Biochemist: What are the target and the starting design?

Structural biologist: The target is a DUF2383 domain-containing protein from Cytophagales: MTHSREISHLNTLVSLHYDRIACYAQATDLLTPVAKGLDAAPFFAQLAQGCLHAVRELTAEIKRLGGVPAAAQTLGGKTLLLWMEVQTAVSGNALQTIMGSCLRMNRMAVRGYERAMGSQAAFSDTVRQQLLDQKIGLEATSTLIQTYKDLQRSYLVSEQV

The starting design is a 63-residue minibinder: VREYIEIALKAIPQLLDFMRRRRAAGVSTRESDEKYNAILEKLIRALVELLEEYEREERRRRQ

Modelled complex:
Amino acid sequence: MTHSREISHLNTLVSLHYDRIACYAQATDLLTPVAKGLDAAPFFAQLAQGCLHAVRELTAEIKRLGGVPAAAQTLGGKTLLLWMEVQTAVSGNALQTIMGSCLRMNRMAVRGYERAMGSQAAFSDTVRQQLLDQKIGLEATSTLIQTYKDLQRSYLVSEQV
Amino acid sequence: VREYIEIALKAIPQLLDFMRRRRAAGVSTRESDEKYNAILEKLIRALVELLEEYEREERRRRQ
Repeated sequence: MTHSREISHLNTLVSLHYDRIACYAQATDLLTPVAKGLDAAPFFAQLAQGCLHAVRELTAEIKRLGGVPAAAQTLGGKTLLLWMEVQTAVSGNALQTIMGSCLRMNRMAVRGYERAMGSQAAFSDTVRQQLLDQKIGLEATSTLIQTYKDLQRSYLVSEQV
Repeated sequence: VREYIEIALKAIPQLLDFMRRRRAAGVSTRESDEKYNAILEKLIRALVELLEEYEREERRRRQ
């Protein structure tokens, strides 16, 4: 196996996207009862589709290199989801907690891309461009999450219970 | 790895304090206590695994 470093980095990225998918599912469940104006489910479903697209691209490259694609979240991602559940229970500000957790999850994924692209792994120019495009998409997603948070905060202030 | 350790170390005392406050307010139930104890157990287990990973990374750096 001459591609073990490449496969390891790509599988870490797959697992980071599974972390994001799980975070968006949890966010949907927690926000649906309280969200106003803009429905949580279609918003987060759109973001999850972006994750699945990235996973398909990464999985195709892993298989091409002779590796086995990951199917599990990272330990860090599981820890952050547990933290999110604790903070939602402890804090009276579920919106801040949930949206902040999604942003943190995205930031951790961006760091994963930066590590892969800055590593000694021998990625082709085509794969390096693919990784860069996926990282740019993550950064755009963070902007969407911040926008949704700001809109929901406006509604929650009006209807505080 | 270090960031996740910090997250777990913050969450554990917050959950314990929350459980204490629920008990003092008379709102804790057997079911709610079991739920929060399960989360606490998962956090402690994750923290142990993260610390083991951190120590492995430190050993690699020193070699």

All the structures and binding effects are computed, and would need confirming by experiment.

Biochemist: How does the binder sit?

Structural biologist: Its two helices lie against a helical, largely nonpolar stretch of the target. On helix 1, the binder's Tyr4 rests on the target's Gly76 and Met108, Ile7 on Trp83, Leu15 on Val86, and Phe18 on Ala89 and Val90. Binder Glu3 forms a salt bridge with Arg111, and Gln14 a hydrogen bond with Gln87. On helix 2, the binder's Ile39 meets Glu85, Lys42 and Leu43 meet Leu82, and Glu49 and Leu50 cover Leu75, with Leu50 also reaching Thr79.

Biochemist: Hypothetically, would I39S make this binder worse or better?

Structural biologist: Far worse, by prediction. Ile39 lies against the target's Glu85, and with serine the binder has no reliable placement. A small polar side chain probably leaves too little nonpolar surface there.

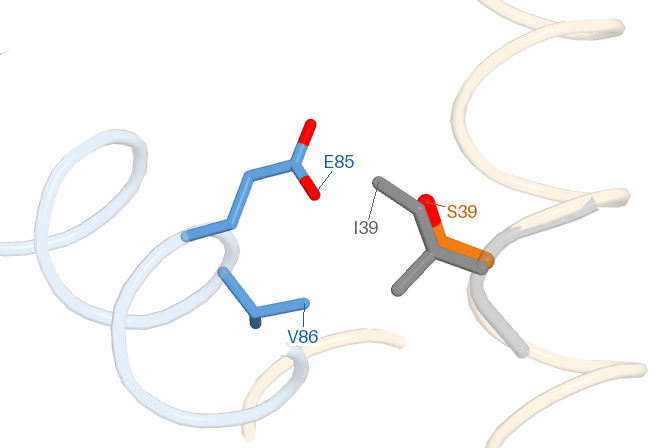
I39S beside the target's Glu85 and Val86, with the old side chain gray, the new one orange and target residues blue. Throughout, dashed lines are the polar contacts of just the one model drawn; the text follows the consensus of the predictions, so the two can differ.

Biochemist: What happens to affinity with L15F and R21L?

Structural biologist: Predicted affinity falls sharply. Leu15 sits on the target's Val86 and Arg21 grazes Val90, but the mutant finds no convincing pose. The larger ring may crowd the interface, though either mutation could be responsible.

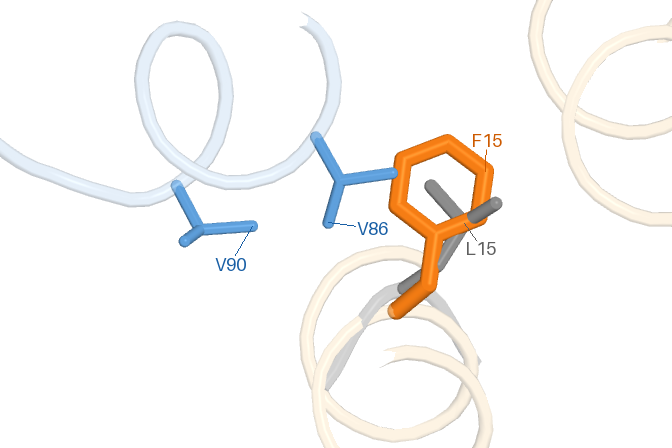
L15F with the target's Val86 and Val90.

Biochemist: Is E53Y an improvement?

Structural biologist: No, a predicted regression. Glu53, on helix 2, has no steady hold on the target, yet with tyrosine the pose becomes uncertain. The contacts don't explain why.

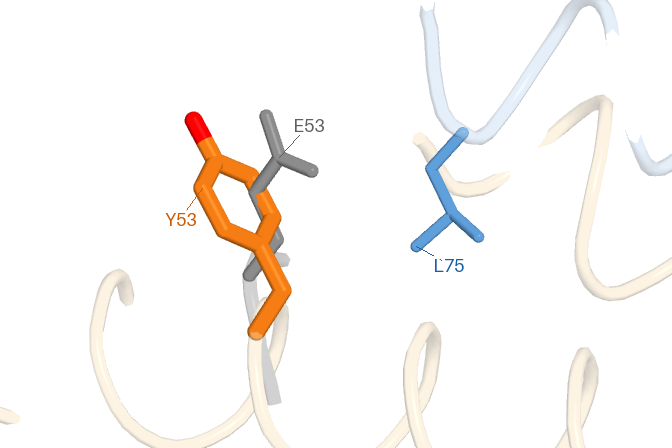
E53Y near the target's Leu75.

Biochemist: Is binding preserved with L43K?

Structural biologist: No, it's predicted to be greatly reduced. Leu43 presses against the target's Leu82, and the mutant has no dependable pose. Burying a charge against a hydrophobic surface is costly, which is the likely trouble.

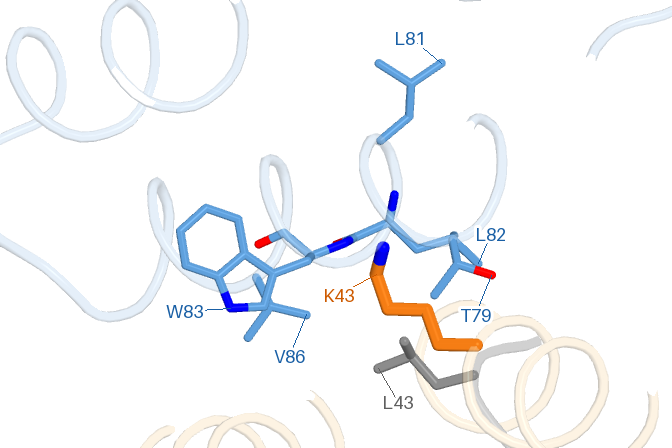
L43K laid onto the earlier design's pose, among target residues including Leu82, Trp83 and Val86.

Biochemist: Do Q14M and L15R together bring stronger binding?

Structural biologist: No, modelled binding weakens greatly, and the placement is unresolved. The pair removes Gln14's hydrogen bond to the target's Gln87 and puts a charge where Leu15 meets Val86. I suspect the arginine, but neither mutation appears alone.

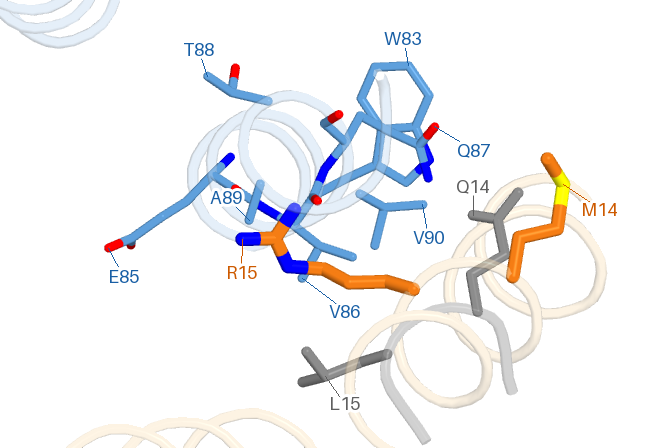
Q14M and L15R laid onto the earlier design's pose, near target residues including Val86, Gln87 and Val90.

Biochemist: Should I expect F18L with E53M to leave binding intact, or change it?

Structural biologist: Expect it to stay about the same. Leu18 covers the target's Ala89 and Val90 as phenylalanine does, while Met53 only brushes Leu75. An aromatic ring seems dispensable at 18, at least in this pairing. The starting design remains the current lead.

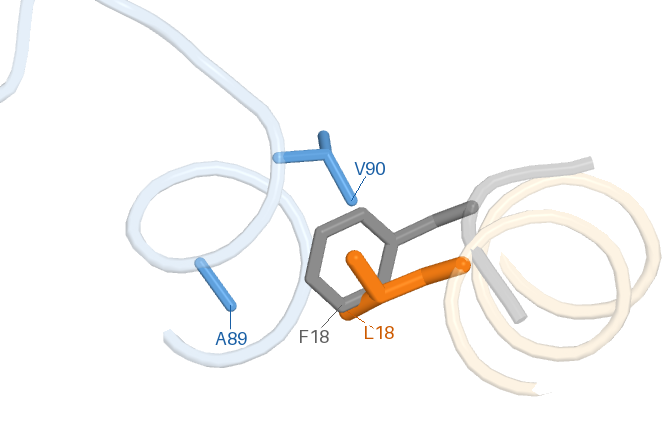
F18L against the target's Ala89 and Val90.

Biochemist: Would I39L make the binder worse or better?

Structural biologist: Better, in the prediction. Isoleucine packs only against the target's Glu85, whereas leucine also reaches Leu82 and Val86. The two are the same size, but leucine branches farther from the backbone, which apparently fits this spot better. This mutant becomes the current lead.

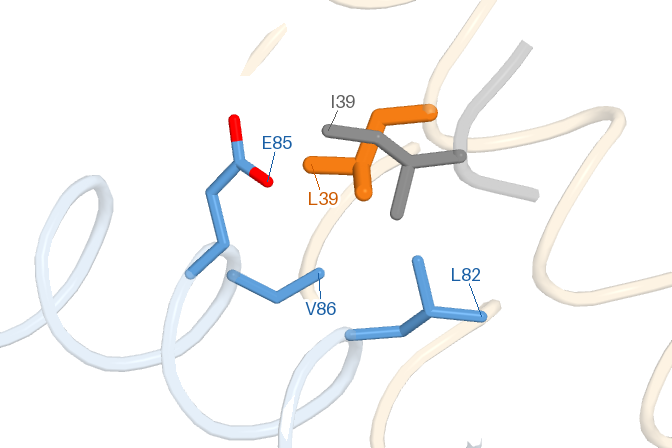
I39L with the target's Leu82, Glu85 and Val86.

Biochemist: What happens to affinity when Y4E and F18I go into that lead?

Structural biologist: Computed affinity drops steeply, and no trustworthy pose remains. Tyr4 lies on the target's Gly76 and Met108, and Phe18 on Ala89 and Val90. Losing both rings may loosen helix 1 at two separate points, but I can't divide the blame.

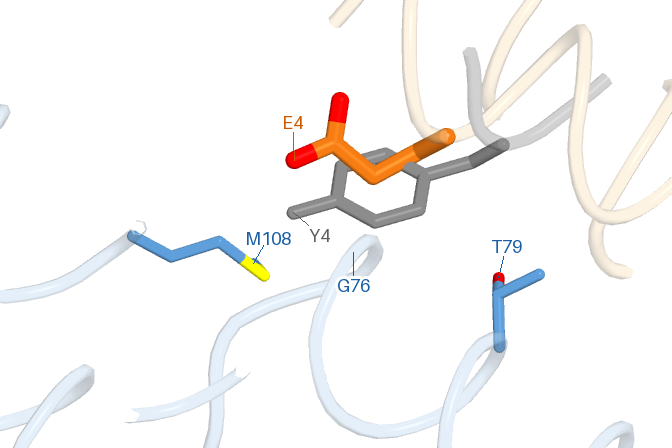
Y4E near the target's Gly76, Thr79 and Met108.

Biochemist: Does L51R represent an improvement?

Structural biologist: No, it's modelled as a regression. Neither leucine nor arginine at this helix 2 position makes a steady contact with the target. An effect on the binder's own fold is possible, but that is a guess.

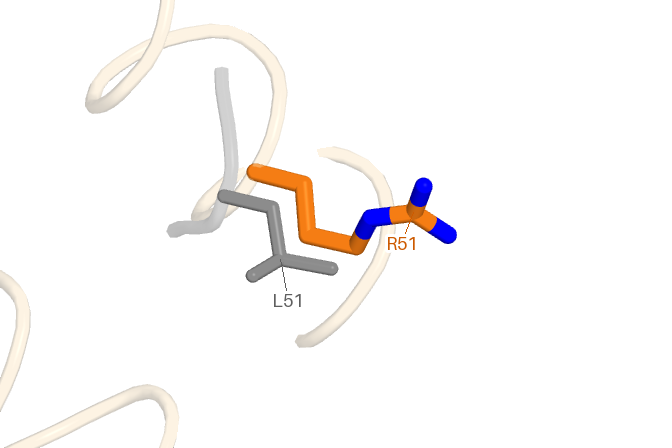
L51R, with no target residue close enough to be drawn.

Biochemist: Is binding preserved with V1M and A46L?

Structural biologist: Preserved and improved, the prediction says. Ala46 only skims the target's Leu75, Thr79 and Leu82, while Leu46 settles against Lys78, Thr79 and Leu82. Met1, in the terminal loop, lightly touches Leu75, where valine has no steady contact. The binder's Tyr4 and Ile7 also gain Thr79 and Lys10 gains Trp83, although Leu50 loses Thr79. Filling the space at 46 is the plausible cause, but the mutations come together, and both enter the current lead.

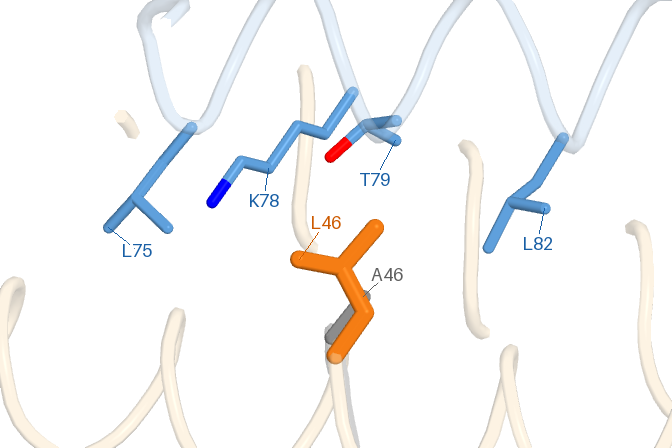
A46L among the target's Leu75, Lys78, Thr79 and Leu82.

Biochemist: Do K10L and L39M give stronger binding than the current lead?

Structural biologist: No, predicted binding weakens. Leu10 lies on the target's Trp83 as lysine does, and Met39 keeps leucine's contacts with Glu85 and Val86. With the partners unchanged, the contacts offer no explanation.

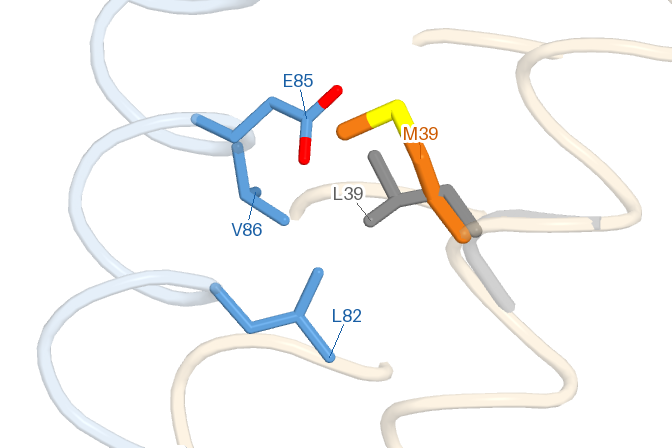
L39M beside the target's Leu82, Glu85 and Val86.

Biochemist: Should I expect A8L to leave binding intact, or change it?

Structural biologist: Expect a change for the better. On helix 1, Ala8 scarcely reaches the target's Thr79, while leucine packs against it. Elsewhere the binder's Tyr4 loses Leu80, and Lys10 and Ala11 lose Trp83, so closing the gap at Thr79 seems to outweigh those losses. A8L joins the current lead.

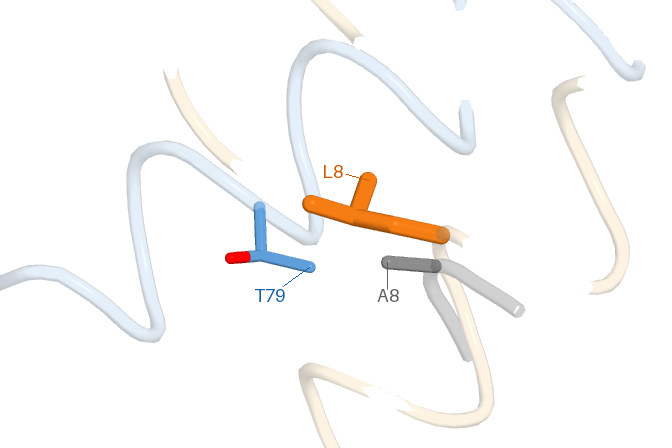
A8L against the target's Thr79.

Biochemist: Hypothetically, would Y36I with L39Q be worse or better?

Structural biologist: Much worse, as modelled. Ile36, on helix 2, loses tyrosine's faint touch on the target's Ala89. Gln39 merely grazes Glu85, Val86 and Ala89, where leucine sits snugly on the first two. The binder's Phe18 also loses Ala89 and Leu46 loses Leu82, though Tyr4 gains Leu80 and Met108. As with serine, a polar residue at 39 looks unsuitable, but Y36I may contribute.

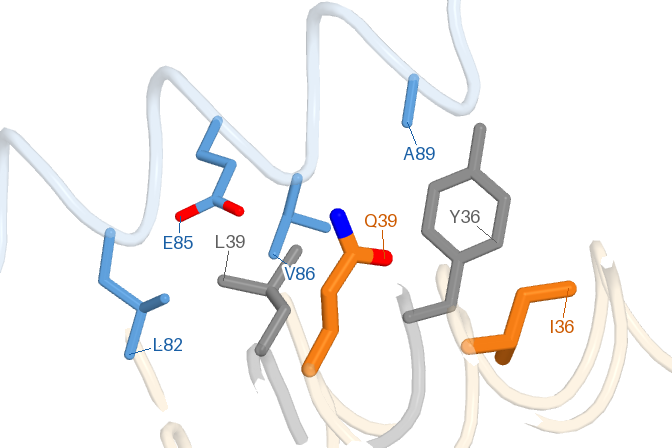
L39Q and Y36I with the target's Leu82, Glu85, Val86 and Ala89.

Biochemist: What does E34R do to affinity?

Structural biologist: Predicted affinity holds about steady. Neither side chain at this helix 2 position engages the target, which is probably why reversing the charge is tolerated. The current lead keeps Glu34.

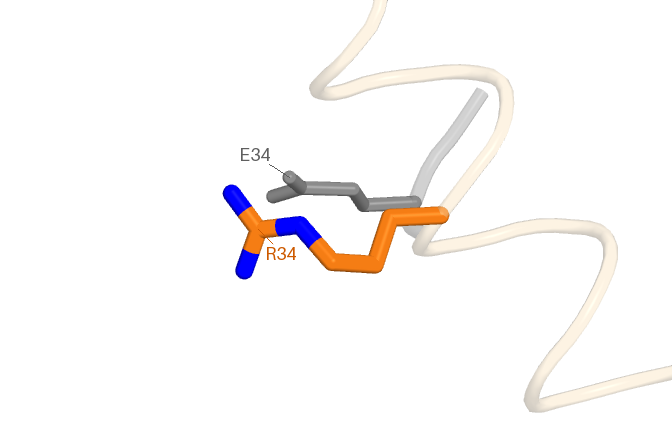
E34R, with no target residue near enough to be shown.

Biochemist: Is the mutant with Q14V and Y54D an improvement?

Structural biologist: Yes, a predicted improvement. Val14 gives up glutamine's hydrogen bond to the target's Gln87 and nestles against Val86 and Val90. The binder's Tyr4 regains Leu80, and Lys10 and Ala11 regain Trp83. Position 54 has no steady target contact before or after. Nonpolar packing may be worth more here than a hydrogen bond that competes with water, though Y54D could play a part. Both are carried into the current lead.

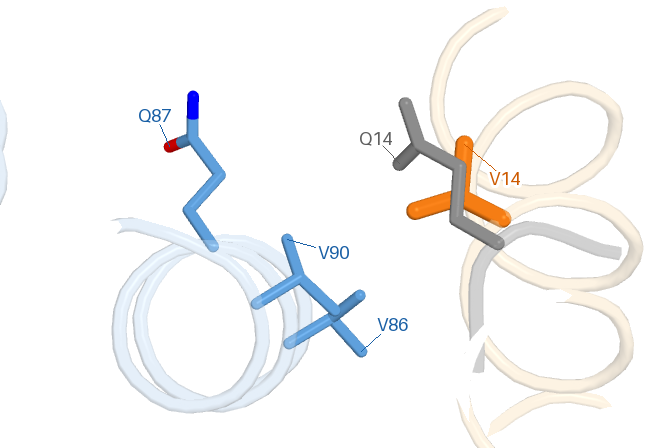
Q14V with the target's Val86, Gln87 and Val90.

Biochemist: Is binding preserved with Y4R and A11R?

Structural biologist: No, computed binding is severely reduced, with no credible pose. In the current lead, Tyr4 spans the target's Gly76, Thr79 and Leu80, and Ala11 tucks against Trp83. Long, charged side chains probably fit these close contacts poorly, and either could be at fault.

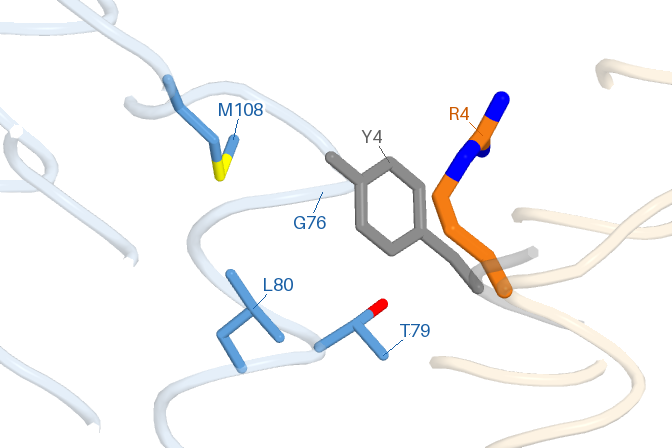
Y4R laid onto the earlier design's pose, near the target's Gly76, Thr79, Leu80 and Met108.

Biochemist: Do F18I and E49Q bring about stronger binding?

Structural biologist: No, binding is predicted to be far weaker. Ile18 keeps the target's Val90 but loses Ala89, and Gln49 hardly reaches Leu75, which glutamate lies against. The binder's Ala11 does gain Val86. Isoleucine may lack the reach that phenylalanine and leucine have at 18, but it never appears without another mutation.

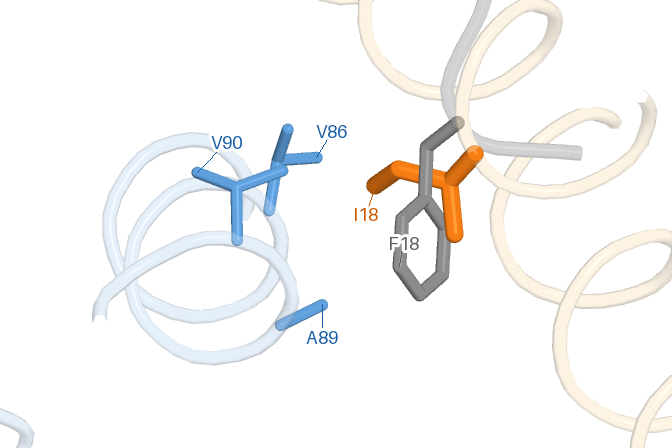
F18I beside the target's Val86, Ala89 and Val90.

Biochemist: Which design is best overall?

Structural biologist: The one carrying V1M, A8L, Q14V, I39L, A46L and Y54D. It is predicted to bind far better than the start, and its modelled interface is confident.

Its sequence is: MREYIEILLKAIPVLLDFMRRRRAAGVSTRESDEKYNALLEKLIRLLVELLEEDEREERRRRQ

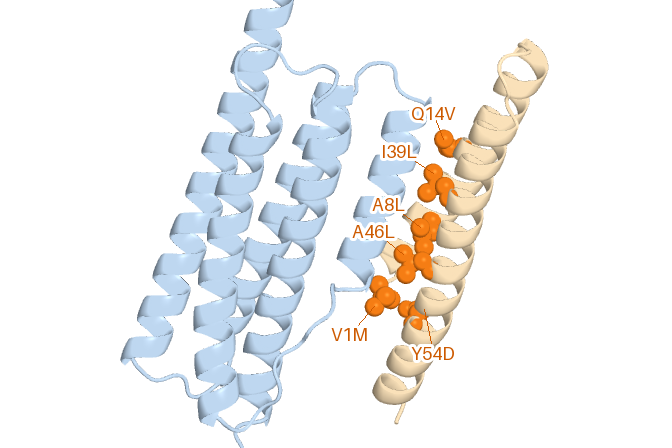
The final complex, with the target pale blue, the binder pale orange and the side chains that differ from the start as orange spheres.

Biochemist: So what does this target want from a binder?

Structural biologist: The predictions favor close, mostly nonpolar packing along the target's helical surface from Leu75 to Val90. On binder helix 1, that means Tyr4 over Gly76, Thr79 and Leu80, Leu8 on Thr79, and Ile7, Lys10 and a small Ala11 around Trp83. Val14 and Phe18 cover Val86, Ala89 and Val90, and leucine may also serve at 18. Binder Glu3 adds a salt bridge, now with Arg104.

On helix 2, they favor leucines at 39, 43 and 46, which between them cover the target's Lys78, Thr79, Leu82, Glu85 and Val86. The binder's Lys42 also lies on Leu82, while Glu49, Leu50 and Glu53 join Met1 around Leu75. The clearest lessons, from single mutations, are leucine's shape at 39 and its extra bulk at 8.

They disfavor a small polar residue at binder position 39 and a charge at 43. From paired mutations, and so less certainly, they also discourage charges at 4, 11 and 15, phenylalanine at 15, isoleucine at 18, and glutamine or methionine at 39. Positions with no steady target contact aren't automatically free to change either: 34 tolerates arginine, but arginine at 51 and tyrosine at 53 both lower predicted binding.